# Nanobody mutations at the interface with a Eubacteriales enzyme

The target was an enzyme from Eubacteriales involved in the biosynthesis of extracellular polysaccharides.

Target sequence: MLTVIHTFNGPDADRILGEIRTGIQSVEDIQGFKFASVNKQENTKDIMLFSKWENRSAYENWADTVGENKAFKQATPQMFEVLEEKY

Starting nanobody, numbered sequentially along the chain: QVQLVESGGGLVQAGGSLRLSCAASGFTSDDIEINWFRRAPGKEREFVAAIRLGTGSTFYTDSVQGRFTISRDHAKNTVSLQMNSLRPEDTAVYYCAAYDLRTSRFKFYWGQGTRVTVSA

All structures and outcomes described here were computational predictions, and none was measured experimentally.

## 1. E33→R and K107→S

The first mutant combined E33→R in the binder's CDR1 with K107→S in CDR3. E33 had formed a salt bridge with target R21, while K107 had grazed target E28. The predicted effect was negative, and the starting design was kept. No reliable pose emerged, plausibly because an arginine facing R21 replaced attraction with repulsion.

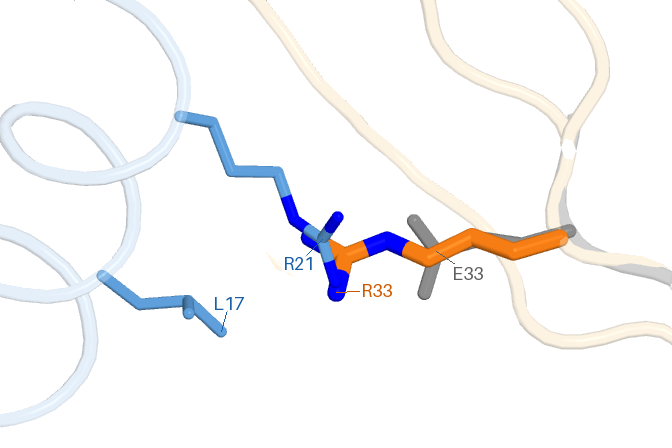
E33→R overlaid on the earlier pose near target L17 and R21, with the old side chain gray, the new one orange and target residues blue. Dashes in these pictures mark polar contacts in a single prediction; the text counts only contacts that most of the models share.

## 2. N35→E and F106→H

N35→E altered a CDR1 residue just within reach of target R21, and F106→H replaced a CDR3 ring lying against target I24, A36, S37, V38 and L49. The modelled interaction became weaker. The binder could not be placed with confidence, perhaps because polar histidine suited that largely hydrophobic patch poorly.

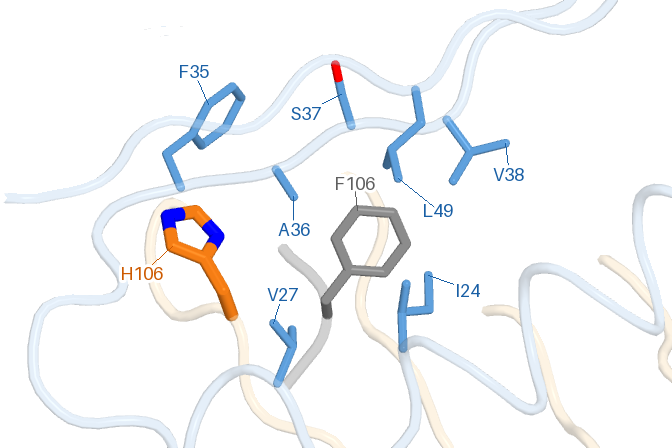
F106→H overlaid on the earlier pose, among target residues including I24, A36, V38 and L49.

## 3. G54→L, L101→Y and R102→E

G54→L in CDR2 accompanied L101→Y and R102→E in CDR3, all at positions without lasting target contacts. Together they were predicted to impair binding. The pose was uncertain, and the original contacts offered no explanation.

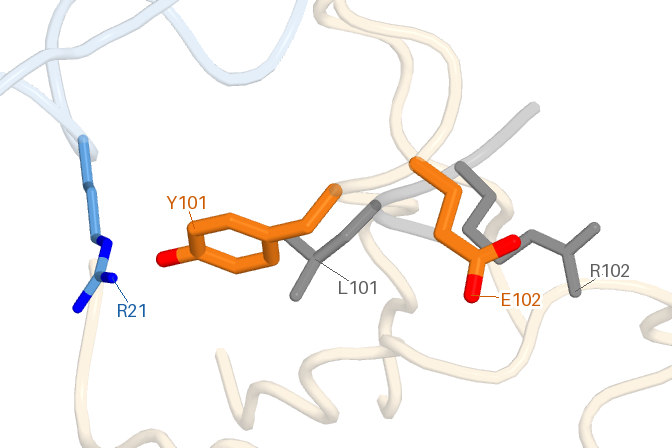
L101→Y and R102→E, shown with target R21.

## 4. T55→S, L101→G and F108→N

T55→S and L101→G changed residues with no stable partner, whereas F108→N removed a CDR3 ring that brushed target R21, Q25 and E28. The predicted effect was negative. No dependable pose was found; losing the ring or loosening the loop with glycine may have contributed.

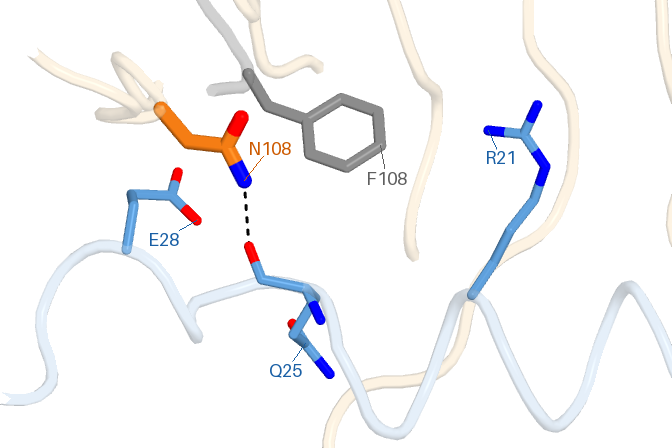
F108→N beside target R21, Q25 and E28.

## 5. F59→V and Y99→K

F59→V shortened a CDR2 side chain resting on target L17, and Y99→K put a charge at a CDR3 position without persistent contacts. The modelled interaction weakened. The complex was poorly defined, possibly because valine covered the hydrophobic L17 less well, or because lysine added positive charge toward target R21.

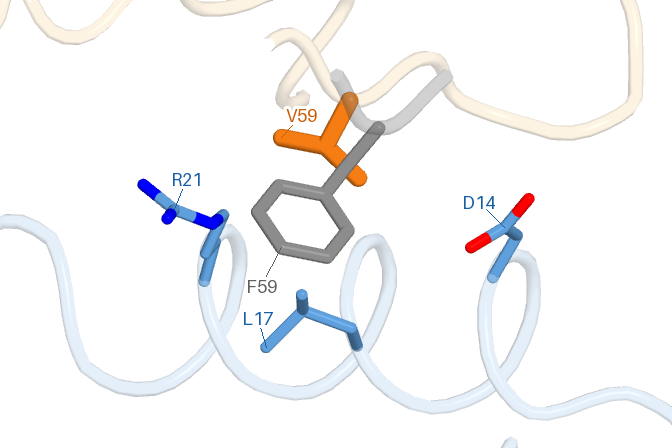
F59→V with target D14, L17 and R21.

## 6. R52→S, F106→V and F108→Y

R52→S removed a CDR2 positive charge near target R21, F106→V shrank the residue on the target's I24 patch, and F108→Y added a hydroxyl to the ring skimming target R21, Q25 and E28. Predicted binding was essentially unchanged, so the starting design stayed. S52 made no lasting contact, V106 met target I24, V27 and A36, and Y108 lay against Q25. Valine may have been hydrophobic enough for the patch, although gains and losses could also have cancelled.

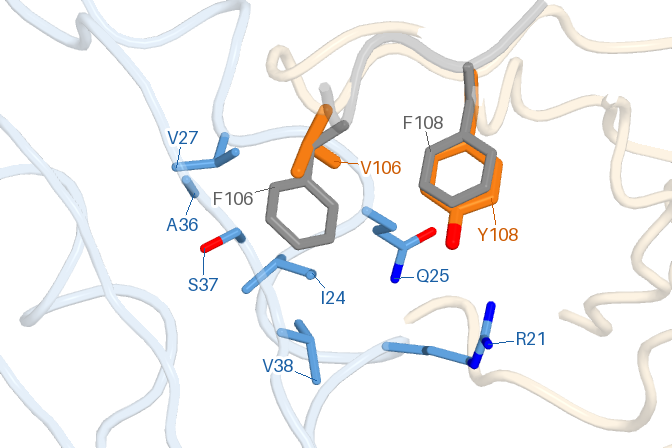
F106→V and F108→Y among target residues including I24, Q25, V27 and A36.

## 7. D30→S, Y99→L and F108→Y

Here F108→Y, at the edge of target Q25, joined D30→S in CDR1 and Y99→L, neither at a position in steady contact. The predicted effect was neutral, and the mutant was set aside. Y108 again settled against Q25, and binder R52 no longer lay close to target R21, with no evident net benefit.

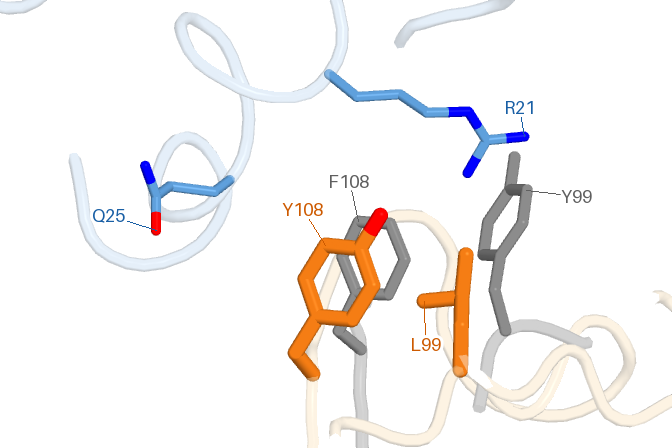
F108→Y and Y99→L near target R21 and Q25.

## 8. E33→D and F106→Y

E33→D shortened the acid paired with target R21, and F106→Y added a hydroxyl to the ring on the target's I24 patch. The pair was predicted to improve binding, and this mutant became the best design so far. D33 kept the salt bridge and also packed against R21, as did binder F108, while Y106 held only I24. The shorter acid may have allowed a closer fit around R21, but neither mutation was tested alone.

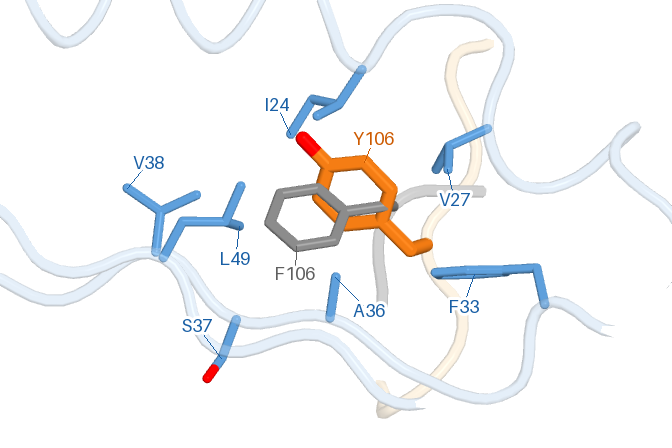
F106→Y among target residues including I24, V27, A36 and V38.

## 9. R52→N, F59→K and S104→T

This mutant carried R52→N, F59→K and S104→T. In the best design so far, R52 lay near target R21, F59 covered target D14, L17 and R21, and S104 in CDR3 grazed target F35. The modelled interaction became much weaker, with no trustworthy pose. Lysine at 59 probably sacrificed hydrophobic cover while bringing a like charge toward R21.

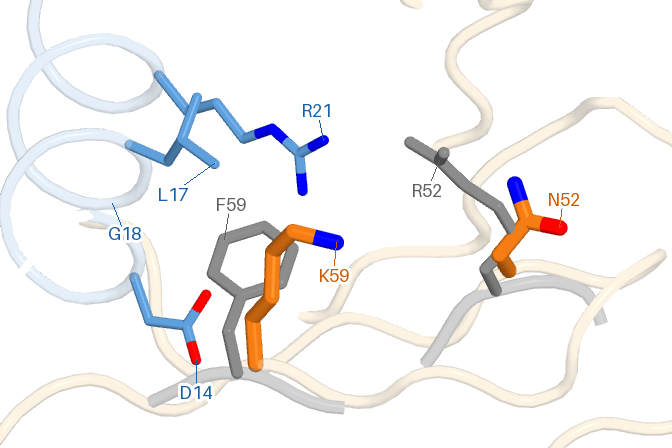
F59→K and R52→N with target D14, L17, G18 and R21.

## 10. N35→D, Y99→T and Y106→S

N35→D replaced a residue now hydrogen-bonded to target R21, Y99→T a ring lightly touching that arginine, and Y106→S the ring on target I24. The predicted effect was strongly negative. The binder's placement was unresolved; serine was probably too small and polar for the hydrophobic patch, though the changes around R21 may also have mattered.

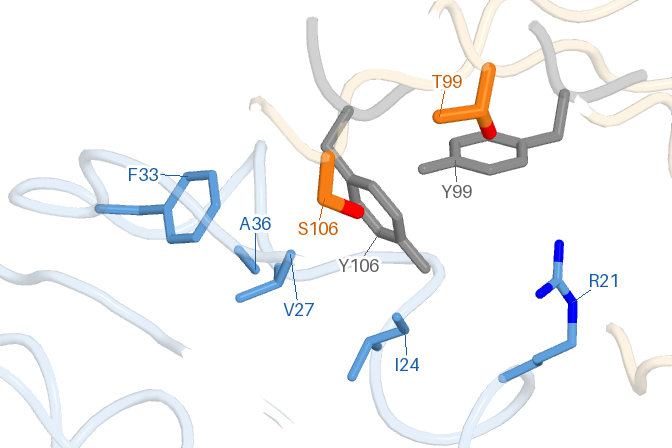
Y106→S and Y99→T with target R21, I24, V27, F33 and A36.

## 11. D30→S, D33→E and S104→P

D33→E restored the longer acid opposite target R21, alongside D30→S at a noncontacting position and S104→P at the edge of target F35. The combination was predicted to impair binding. P104 packed against F35, and binder R45 against target Q25. E33 kept the salt bridge, but R21 lost its packing with binder positions 33 and 108 and its hydrogen bond to binder N35. This supported, without proving, a better fit for aspartate.

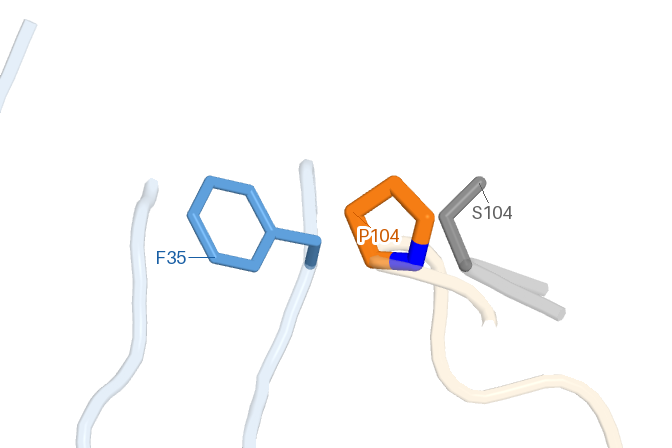
S104→P next to target F35.

## 12. T58→I, S104→G and F108→N

T58→I in CDR2 and S104→G altered marginal contacts with target D14 and F35, respectively, while F108→N removed a ring lying on target R21 and Q25. The modelled interaction weakened sharply, leaving no credible pose. Both mutants containing F108→N had thus fared poorly, suggesting a need for the ring, although each also introduced a glycine into CDR3.

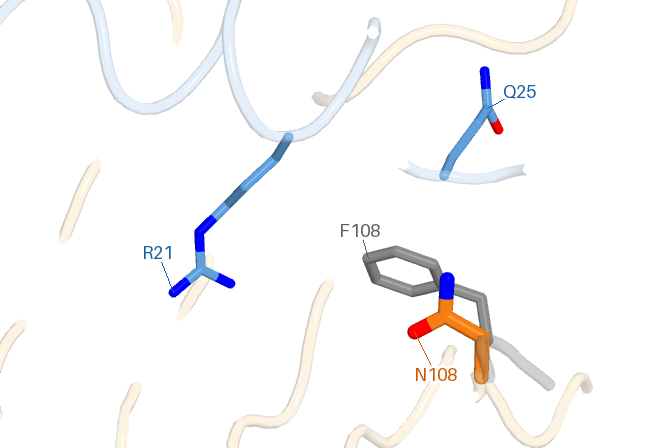
F108→N beside target R21 and Q25.

## 13. R52→W, S104→F and Y106→V

R52→W removed the like charge near target R21, S104→F enlarged the residue grazing target F35, and Y106→V reduced the one on target I24. Predicted binding stayed about the same, and the mutations were not retained. W52 only skimmed R21, but binder Y99 packed against it, F104 met F35, and V106 touched target I24, V27 and A36. Valine again appeared tolerable, at least with these companions.

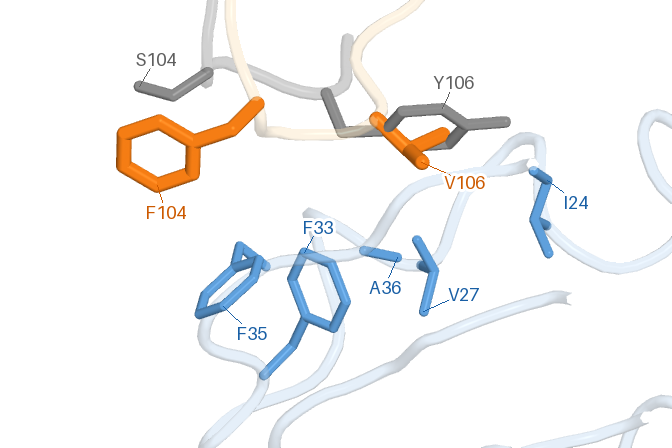
Y106→V and S104→F with target I24, V27, F33, F35 and A36.

## 14. G54→I, T55→S and L101→F

G54→I, T55→S and L101→F all replaced loop residues lacking sustained target contacts. The modelled interaction grew stronger, and all three were carried forward. None of the new residues engaged the target steadily, although binder Y99 now leaned on target R21. An indirect effect on loop shape was possible, but the contacts did not establish a cause.

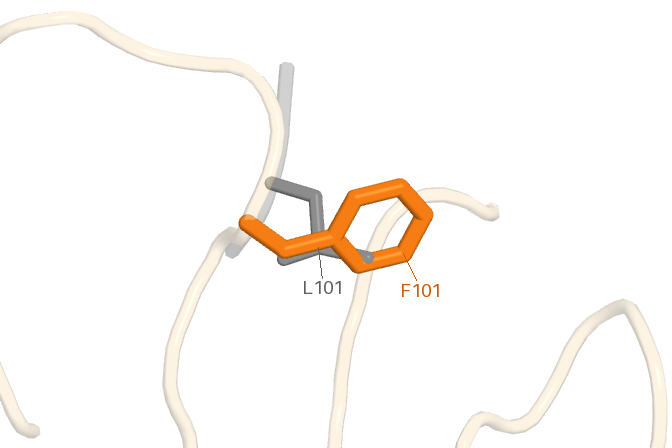
L101→F, with no target residue near enough to be drawn.

## 15. D30→S, Y99→F and T103→S

Y99→F removed the hydroxyl from the ring resting on target R21, while D30→S and T103→S changed residues with no regular partner. The predicted effect was positive, making this the best design so far. F99 touched R21 only lightly and neither serine made a lasting contact, so the gain had no clear explanation at the interface.

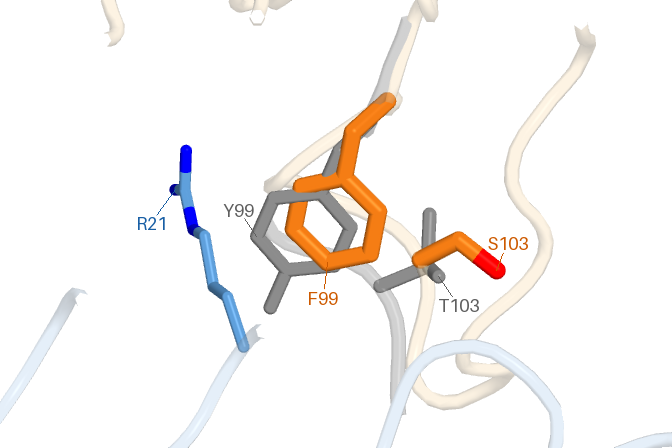
Y99→F and T103→S, shown with target R21.

## 16. D33→N, N35→E and Y106→R

D33→N and N35→E changed the salt-bridge and hydrogen-bond partners of target R21. Y106→R replaced a tyrosine that by now contacted target I24, V27, A36 and V38 and hydrogen-bonded to the V38 backbone. These mutations were predicted to impair binding severely. No convincing pose remained, plausibly because the acid had been displaced and a charge introduced into a hydrophobic patch.

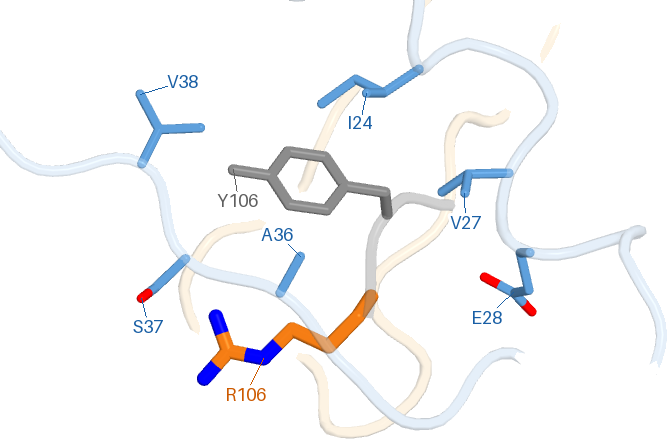
Y106→R overlaid on the earlier pose, near target residues including I24, V27, A36 and V38.

## 17. Y106→W and F108→H

Y106→W enlarged the ring spanning target I24, V27, A36 and V38, and F108→H made the ring on target R21 and Q25 more polar. The modelled interaction became far weaker. W106 touched target I24, V27 and F33 but lacked the V38 hydrogen bond, while H108 hydrogen-bonded to target Q25 and E28 and left R21. Binder F37 also lost R21, and binder R105 lost its packing and salt bridge with E28. The new hydrogen bonds apparently could not compensate for the rearranged interface.

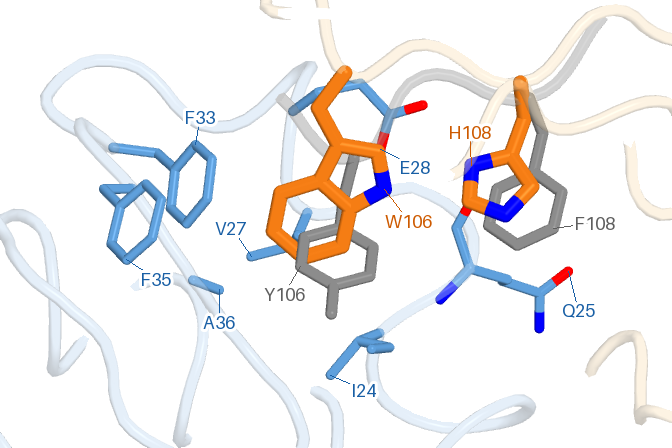
Y106→W and F108→H, with the old binder overlaid on the new pose, near target residues including I24, Q25, E28 and F33.

## 18. D33→R and F108→P

D33→R reversed the charge paired with target R21, and F108→P removed the ring against target R21 and Q25. The predicted effect was markedly negative. The pose was indeterminate, as in the other mutant with arginine at 33. Repulsion from R21 was a likely factor, and proline may also have distorted CDR3.

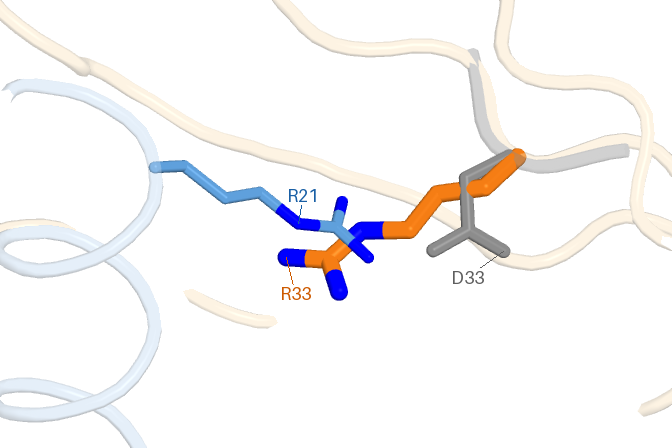
D33→R overlaid on the earlier pose, opposite target R21.

## The resulting design and the target's preferences

The best design overall was mutant 15, carrying D30→S, E33→D, G54→I, T55→S, Y99→F, L101→F, T103→S and F106→Y. Its modelled interaction was much stronger than the starting design's, and its interface was predicted with moderate confidence.

Final sequence: QVQLVESGGGLVQAGGSLRLSCAASGFTSSDIDINWFRRAPGKEREFVAAIRLISGSTFYTDSVQGRFTISRDHAKNTVSLQMNSLRPEDTAVYYCAAFDFRSSRYKFYWGQGTRVTVSA

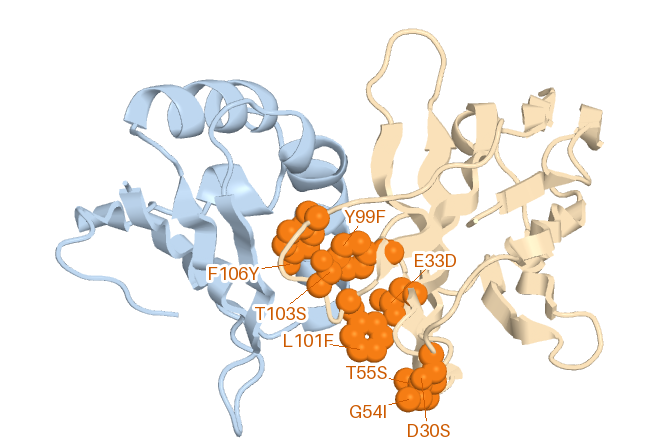
The whole final complex, with the target pale blue, the binder pale orange and side chains differing from the start as orange spheres.

The predictions favored a binder that surrounded target R21 with a short acid at 33, a hydrogen-bonding asparagine at 35, and aromatic rings at 37, 47, 59 and 108. At binder position 106 they favored a side chain suited to the hydrophobic patch around target I24. Tyrosine there also reached the target's V38 backbone, and valine appeared tolerable.

Around this center, binder framework residues F47, R45 and D62 made polar contacts with target T22, Q25 and R15, respectively, although none was varied. Binder R105 and K107 held target E28, and S104 rested on target F35. Loop positions without steady contacts also mattered, in both directions.

Because mutations always came in groups, individual preferences remained inferences. With that caution, the predictions favored keeping D33 and the rings at 59 and 108, and avoiding positive charge at 33 or 59, acids at 35, histidine, serine, arginine or tryptophan at 106, and asparagine, histidine or proline at 108.